# Designing a minibinder against a YybH family protein

The target was a YybH family protein from Enterobacterales.

Target sequence: MLKGPIMAAIMLSMIAPALARDVKPMNKTSTEQSAEQSAEQNAAEIVVRRYMDLLHSGDIEHIMDLYDENAVFLPEGGTTMVGKDKIRESYVALFKLISIPDGESTLEEATIHGDIAVVRLATKATTQILADQQKIPLNSRELFILNKVGGDYKISRYMFNTLK

Starting binder sequence: MKLSEKKKLIREILSSFFVRSQFAKALKKKKDKKEAREFVRKFLKKLGSNDGDFTEEEIDAFEKILIKEFLQ

In silico complex, binder last:
């Protein structure tokens, strides 16, 4: 049992060195790891939400700026698009036929695995058919895998599918 | 664009479940055959862009295929 000032002094002494060691370069504290993880998760989410904003405005060239050089896009049931030139061509073809002028995306996952981030969205949006301006509801899921390139997250892999 | 490339473009666009699904939903909302045919023709013209890639004969042929496939 704690007995007077001696036990209090021992407890304080033991706490101070342990906290200093946890902050030293050998190991990060669990609080520092959680803060860094949260910052990286936020950074990855920002890139993915910028992608969705650019998709809604149909801004192909700024969409392409978010992809890394070796990116792969897997459209639902379509041809896999390898590399930025093929990915650009797919957006050009798509936006001849439809626009996706608005939507709300819910973040379902943002996890960090070293320099890779995994981000999942669930999206409720509108497709506008450019042939006759019809608006069709669109419900979808998006999976992004991002690589950190020069301190910035870039989309390395993107796949989506639609829901009923 | 060559004819073979036009056919490949149509197949590639409509092989995507996303584009195919949105096209099918839009087509099924048309009230009658006349509106459905007009929609399909406009859709094909958008796919060909302003390049004049599809002749009227090609549009007629592709329209018949798409109507048969999607309005059963």
């Amino acid at each position: 049992m704690l007995k007077g000032p001696i036990m209090a002094a021992i407890m304080l002494s033991m706490i101070a060195p342990a906290l200093a060691r946890d902050v030293k370069p050998m190991n990060k504290t669990s609080t520092e790891q959680s803060a860094e993880q949260s910052a990286e998760q936020n950074a990855a989410e920002i890139v993915v939400r910028r992608y969705m904003d650019l998709l809604h405005s149909g801004d192909i060239e700024h969409i392409m700026d978010l992809y890394d050089e070796n990116a792969v896009f897997l459209p639902e049931g379509g041809t896999t698009m390898v590399g930025k030139d093929k990915i650009r061509e797919s957006y050009v073809a798509l936006f001849k036929l439809i626009s996706i002028p608005d939507g709300e995306s819910t973040l379902e996952e943002a996890t960090i695995h070293g320099d890779i981030a995994v981000v999942r969205l669930a999206t409720k949006a509108t497709t506008q058919i450019l042939a006759d301006q019809q608006k069709i509801p669109l419900n979808s899921r998006e999976l992004f895998i991002l690589n950190k390139v020069g301190g910035d997250y870039k989309i390395s892999r993107y796949m989506f599918n639609t829901l009923k | 664009m060559k004819l073979s490339e036009k056919k490949k473009l149509i197949r590639e666009i409509l092989s995507s479940f996303f584009v195919r699904s949105q096209f099918a939903k839009a087509l099924k909302k048309k009230k009658d055959k006349k509106e459905a045919r007009e929609f399909v023709r406009k859709f094909l013209k958008k796919l060909g862009s302003n390049d004049g890639d599809f002749t009227e004969e090609e549009i007629d042929a592709f329209e018949k295929i798409l109507i048969k496939e999607f309005l059963q």

No binder described here was made or tested; all structures and effects on binding are computed predictions.

Variant 1. The starting binder, as the first parent sequence, received Ala26His and Leu47Phe. Ala26, in helix 2, lay against target Ile129 and hydrogen-bonded through its backbone to Gln134; Leu47, in helix 3, rested on target Leu97. With both replacements, the target was predicted to find the binder a far looser partner. No reliable bound arrangement emerged, and the pair was dropped. Either larger ring may have crowded the interface.

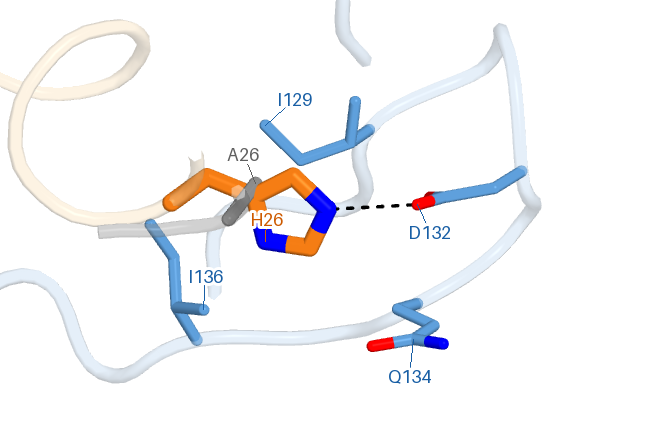
Ala26His near target Ile129, Asp132, Gln134 and Ile136, with the old side chain gray, the new one orange and target residues blue. The close-ups each come from a single predicted structure, whose polar contacts are dashed; some don't hold up in repeat predictions, and the text doesn't count them.

Variant 2. Lys30Val replaced a loop lysine that formed a salt bridge with target Asp132. The predicted consequence for complex formation was a large loss. The complex could not be modelled with confidence, perhaps because short, uncharged valine could not pair with the aspartate. Lys30 stayed.

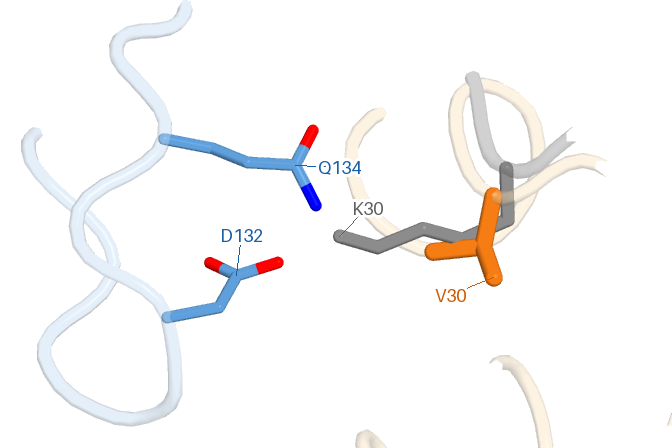
Lys30Val near target Asp132 and Gln134.

Variant 3. Lys46Asn shortened a helix 3 residue that leaned on target Leu130 and Ala131. By prediction, it left the binder holding the target more tightly, and this became the parent sequence. Asn46 only grazed target Lys96, Leu97, Leu130 and Ala131, while binder Gln22 reached target Ile136 and binder Phe18 left target Leu94. Removing a positive charge near target Lys96 may have helped.

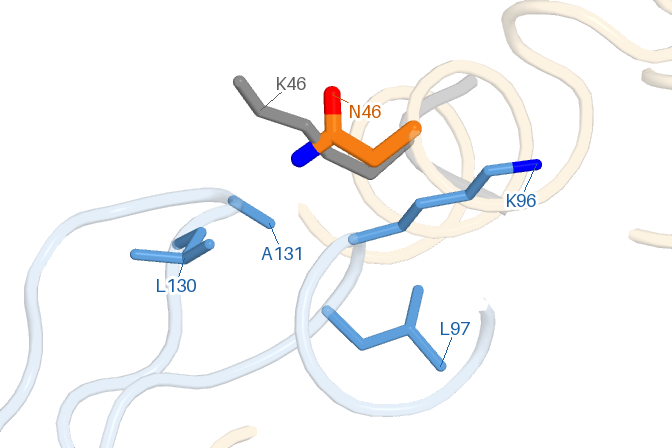
Lys46Asn near target Lys96, Leu97, Leu130 and Ala131.

Variant 4. Asp51Ile replaced a loop aspartate salt-bridged to target Lys96. When it was introduced into the parent sequence, predicted binding was greatly weakened. Ile51 made no lasting contact, and although binder Asn50 settled against that lysine, this apparently could not substitute for the charge pair. Asp51 was retained.

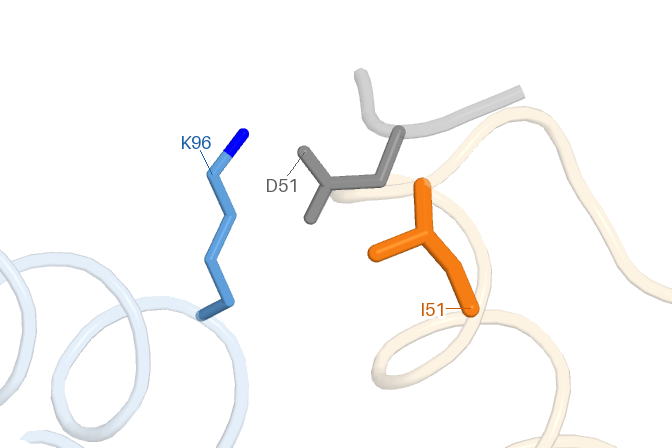
Asp51Ile near target Lys96.

Variant 5. Asn50Arg altered the neighboring loop residue, which only brushed target Lys96. The target was expected to find this variant a much looser partner, and it was discarded. Arg50 found no stable contact, and binder Ile13 and Lys29 lost hold of target Leu97 and Gln134, respectively. A positive charge beside the target's lysine was plausibly repulsive.

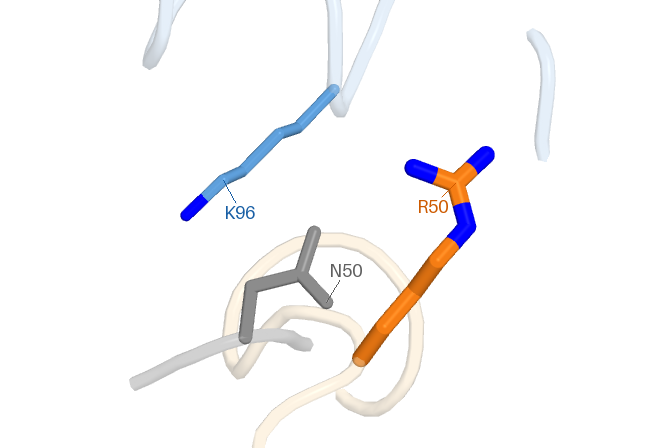
Asn50Arg near target Lys96.

Variant 6. Phe18Ile and Gln22Leu were made together in helix 2. Phe18 contacted target Ile98, Leu138, Phe160 and Thr162; Gln22 hydrogen-bonded to target Thr127 and touched Ile136. The computed consequence was a gain in binding, and both entered the parent sequence. Ile18 kept only target Leu138, but Leu22 nestled among target Ile98, Thr127, Ile129 and Ile136, and binder Phe17 reached target Thr162. Leucine probably suited this largely nonpolar patch, though neither replacement was tried alone.

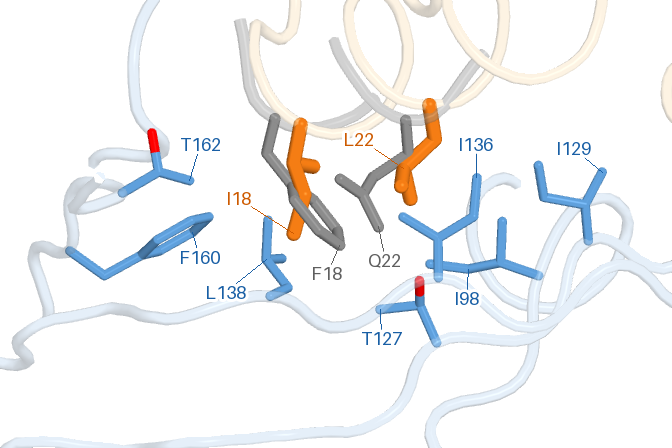
Phe18Ile and Gln22Leu near target Ile98, Thr127, Ile129, Ile136, Leu138, Phe160 and Thr162.

Variant 7. Leu22Tyr changed the leucine in that patch, and Phe39Tyr changed a helix 3 ring lying on target Ile129, Ala131 and Asp132. In the prediction, the pair left the binder gripping far less tightly, and it was dropped. Both tyrosines hydrogen-bonded to target Asp132, but the binder shifted, Tyr22 left target Ile98 and Thr127, and binder Lys30 lost its salt bridge. The new hydroxyls may have competed with that lysine for the aspartate.

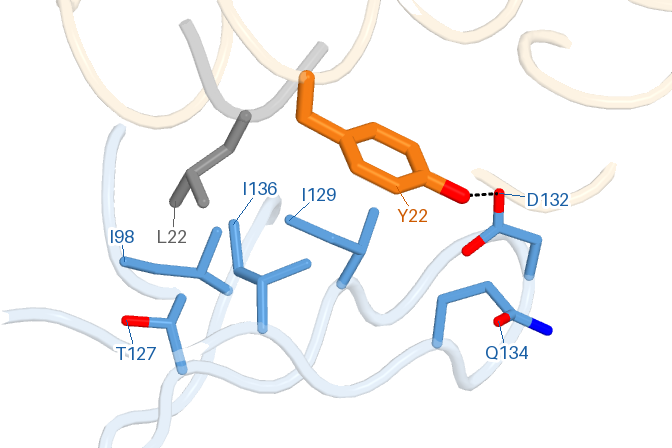
Leu22Tyr near target Ile98, Thr127, Ile129, Asp132, Gln134 and Ile136.

Variant 8. Leu47Glu put a charge on the helix 3 residue resting on target Leu97. When it was introduced, modelled binding was weakened. Glu47 still touched that leucine, but binder Ile13 no longer did. A carboxylate was probably a poor neighbor for a hydrophobic side chain, and Leu47 stayed.

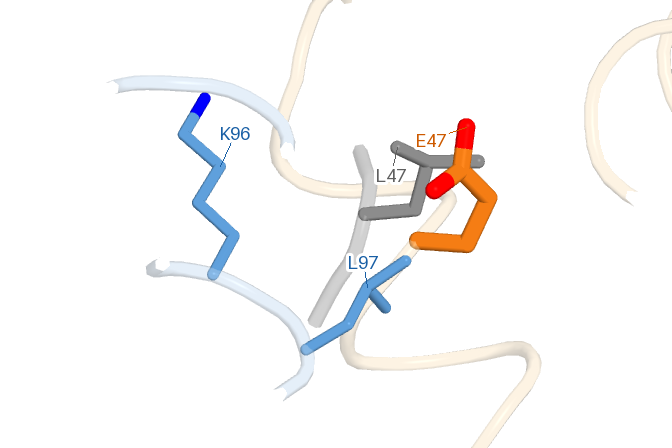
Leu47Glu near target Lys96 and Leu97.

Variant 9. Ser16Met lengthened a loop residue that by then only skimmed target Glu76, Gly77 and Gly78. The target was predicted to find this binder a tighter partner, and it became the parent sequence. Met16 lay against target Pro75, and binder Ile18 gained contact with target Ile98. The longer side chain apparently reached a surface that serine could not.

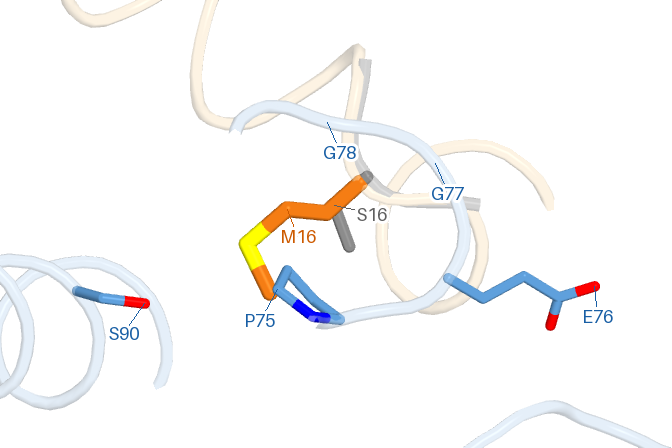
Ser16Met near target Pro75, Glu76, Gly77, Gly78 and Ser90.

Variant 10. Phe17Pro was combined with Leu47Glu. Phe17, in helix 2, touched target Glu76 and Thr162 and shared a backbone hydrogen bond with Glu76; Leu47 rested on target Leu97. The predicted consequence was a large loss, and neither was kept. Pro17 lay on target Gly77 and Gly78 without that bond, and the backbone bond from binder Ser15 to target Gly78 also vanished. Glu47 still met target Leu97, but binder Ile13 left target Ala93 and Leu97. Both replacements may have contributed.

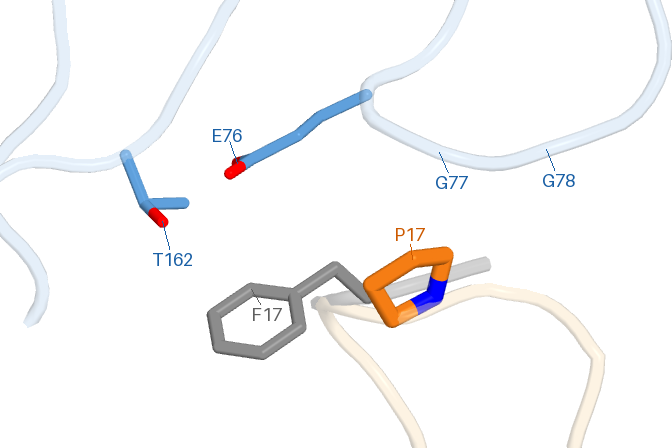
Phe17Pro near target Glu76, Gly77, Gly78 and Thr162.

Variant 11. Gln72Asn shortened the binder's C-terminal residue, which had no steady partner on the target. It was expected to leave the binder holding about as tightly, and the parent sequence stood. Asn72 likewise stayed clear, as might be expected away from the interface.

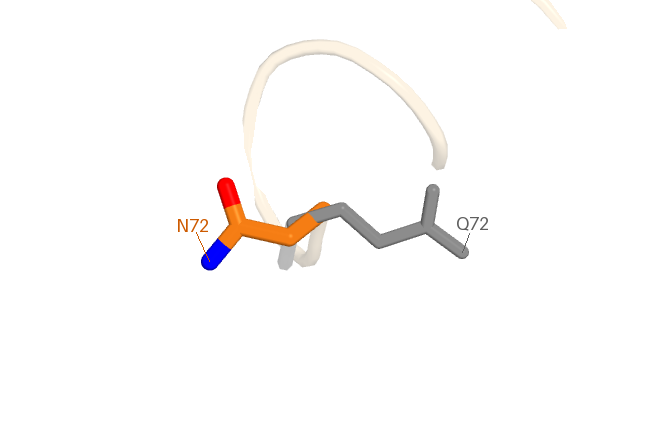
Gln72Asn, with no target residue near enough to draw.

Variant 12. Phe17Pro was paired with Phe23Ile in helix 2. Phe17 held target Glu76 and Thr162, whereas Phe23 had no lasting target contact. When both were introduced, computed binding fell sharply, and they were discarded. Ile23 stayed off the target. Pro17 touched target Glu76 and Gly77, but the backbone bonds at binder positions 15 and 17 disappeared, as did the contact of Met16 with target Pro75. Suspicion therefore fell on proline.

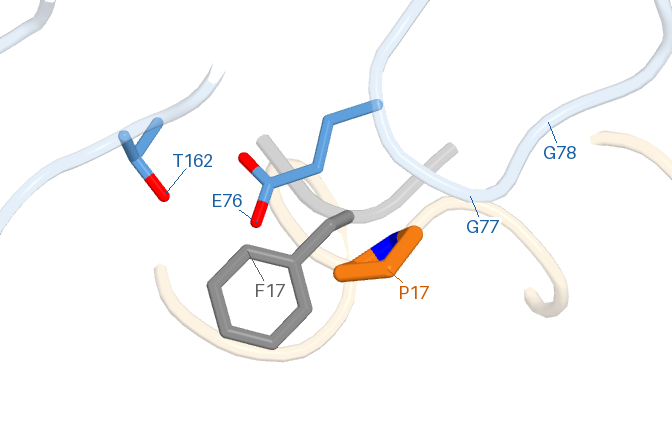
Phe17Pro near target Glu76, Gly77, Gly78 and Thr162.

Variant 13. Asn50Glu added a negative charge at a loop position that now had no consistent target contact. The target was predicted to find it an essentially unchanged partner, so Asn50 remained. Glu50 merely brushed target Lys96. Its tolerance, unlike arginine's, fitted the idea that positive charge was unwelcome here.

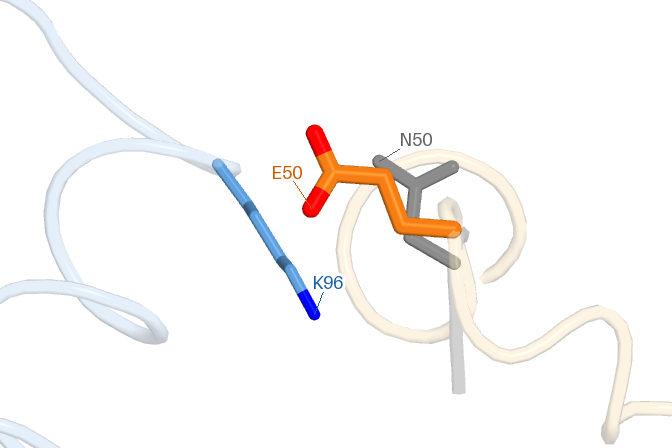
Asn50Glu near target Lys96.

Variant 14. Leu47Glu, at the contact with target Leu97, was tried alone in the parent sequence containing Met16. The modelled consequence was a large loss, and it was set aside. Glu47 only grazed target Lys96 and Leu97, binder Asp51 lost its salt bridge, and binder Ile18 left target Ile98. Again, position 47 seemed to need a nonpolar side chain.

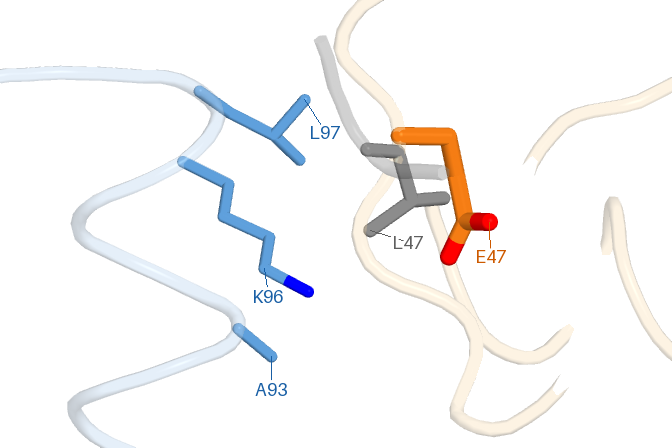
Leu47Glu near target Ala93, Lys96 and Leu97.

Variant 15. Phe17Pro alone replaced the residue backbone-bonded to target Glu76. By prediction, it left the binder attached far less tightly, and Phe17 stayed. Pro17 still touched that glutamate, but both backbone bonds to the target loop were lost, along with the grip of binder Met16 on target Pro75. Proline thus sufficed for the loss, probably because it lacks an amide hydrogen and constrains the backbone.

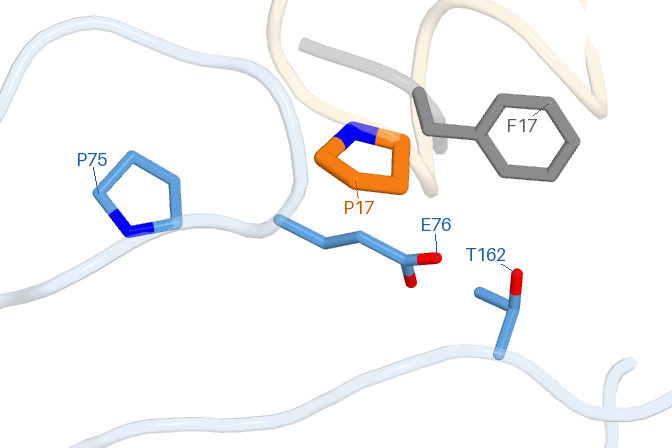
Phe17Pro near target Pro75, Glu76 and Thr162.

Variant 16. Ser21Arg in helix 2 and Ala36Ser in helix 3 changed residues with no steady target contact. When they were introduced, predicted binding was essentially unchanged, and neither was adopted. Arg21 formed a salt bridge with target Glu76 and a hydrogen bond with Thr162, while Ser36 made no contact. The new bonds may only have repaid the cost of displacing water.

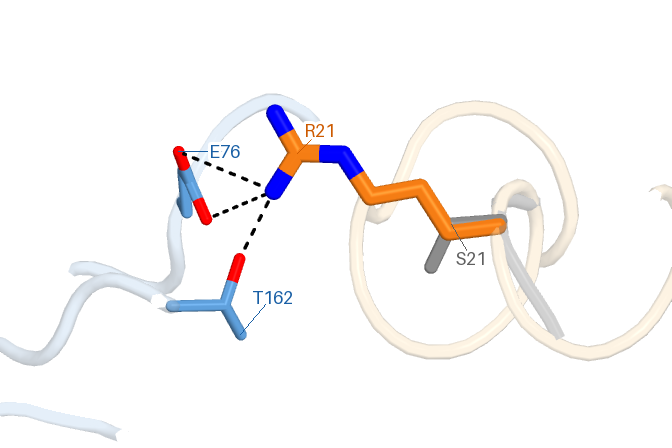
Ser21Arg near target Glu76 and Thr162.

Variant 17. Leu14Asn made a helix 1 residue polar; the leucine had no lasting target contact. The target was expected to find this a far looser partner, and Leu14 was kept. Asn14 also stayed off the target, yet binder Ser49 and Asp51 lost their bonds to target Lys96, and binder Ile18 traded target Ile98 for Phe160. The effect looked indirect, perhaps through the binder's own core.

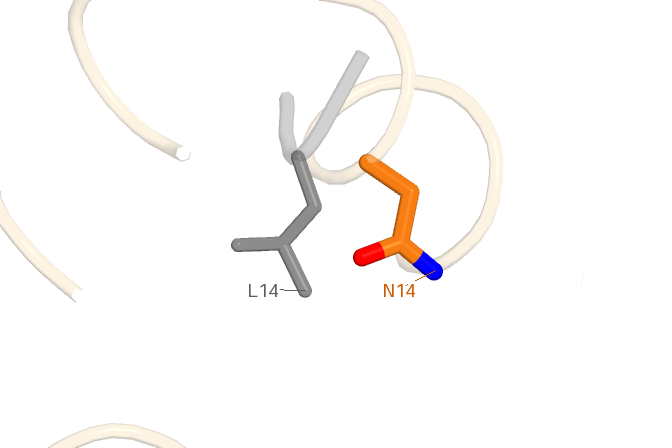
Leu14Asn, with no target residue near enough to draw.

Variant 18. Ile13Trp enlarged a helix 1 residue lying on target Ala93 and Leu97. The computed consequence for binding was a loss, and Ile13 stayed. Trp13 spread over target Ser90, Ala93 and Leu94 but left Leu97, while binder Ile18 lost target Ile98. The bulky ring probably fitted this helix surface less well.

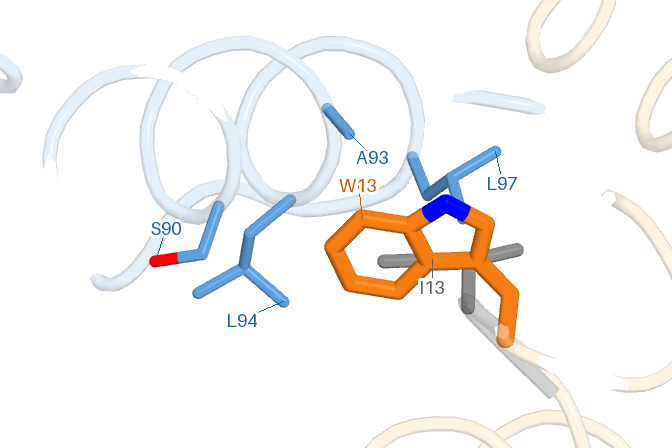
Ile13Trp near target Ser90, Ala93, Leu94 and Leu97.

Variant 19. Met16Gln changed the loop residue on target Pro75, and Lys42Ile the helix 3 residue on target Ala131. The pair was predicted to leave the binder holding about as tightly, and was not adopted. Both contacts persisted, though binder Ile18 left target Ile98. Reach may have mattered more than polarity at position 16, but the replacements were not separated.

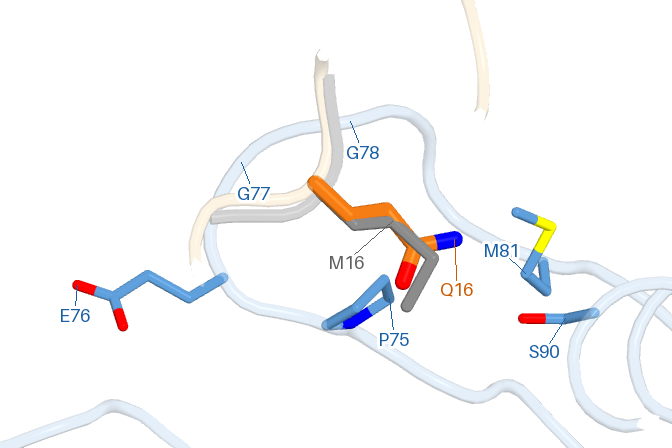
Met16Gln near target Pro75, Glu76, Gly77, Gly78, Met81 and Ser90.

The best design was variant 9, carrying Ser16Met, Phe18Ile, Gln22Leu and Lys46Asn. Its interface was modelled with confidence, and it was predicted to bind far better than the starting binder.

Final binder sequence: MKLSEKKKLIREILSMFIVRSLFAKALKKKKDKKEAREFVRKFLKNLGSNDGDFTEEEIDAFEKILIKEFLQ

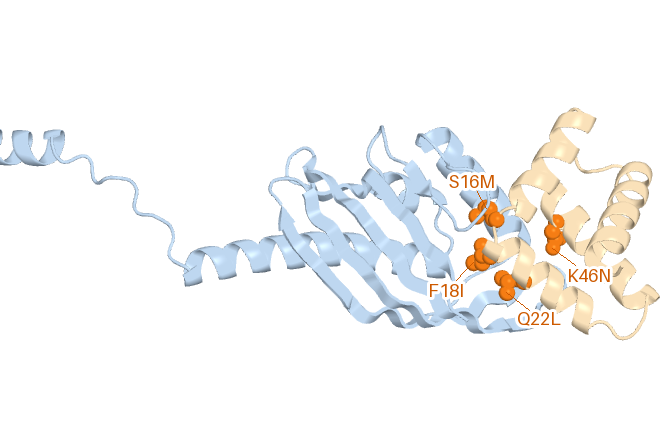
The final complex, with the target pale blue, the binder pale orange and side chains that differ from the start as orange spheres.

The predictions favored a nonpolar center built from moderately sized side chains. Binder Ile13, Phe43 and Leu47 covered target Leu97, while binder Ile18 and Leu22 together met target Ile98, Thr127, Ile129, Ile136 and Leu138. Binder Phe39 lay over target Ile129 and Ala131, and Leu14 seemed to supply hydrophobic support from behind.

Around this center, they favored backbone hydrogen bonds from binder positions 15 and 17 to target Gly78 and Glu76, and a side chain at 16 long enough to reach target Pro75. They also favored binder Lys30 opposite target Asp132, binder Asp51 opposite target Lys96, and neutral asparagine over lysine at binder position 46.

Within the binder, the predictions argued against proline at 17, tryptophan at 13, asparagine at 14, glutamate at 47, arginine at 50, and nonpolar replacements of either salt-bridging residue. Tyrosines at 22 and 39 were disfavored as a pair, as were His26 and Phe47. Extra polar bonds alone did not ensure stronger predicted binding.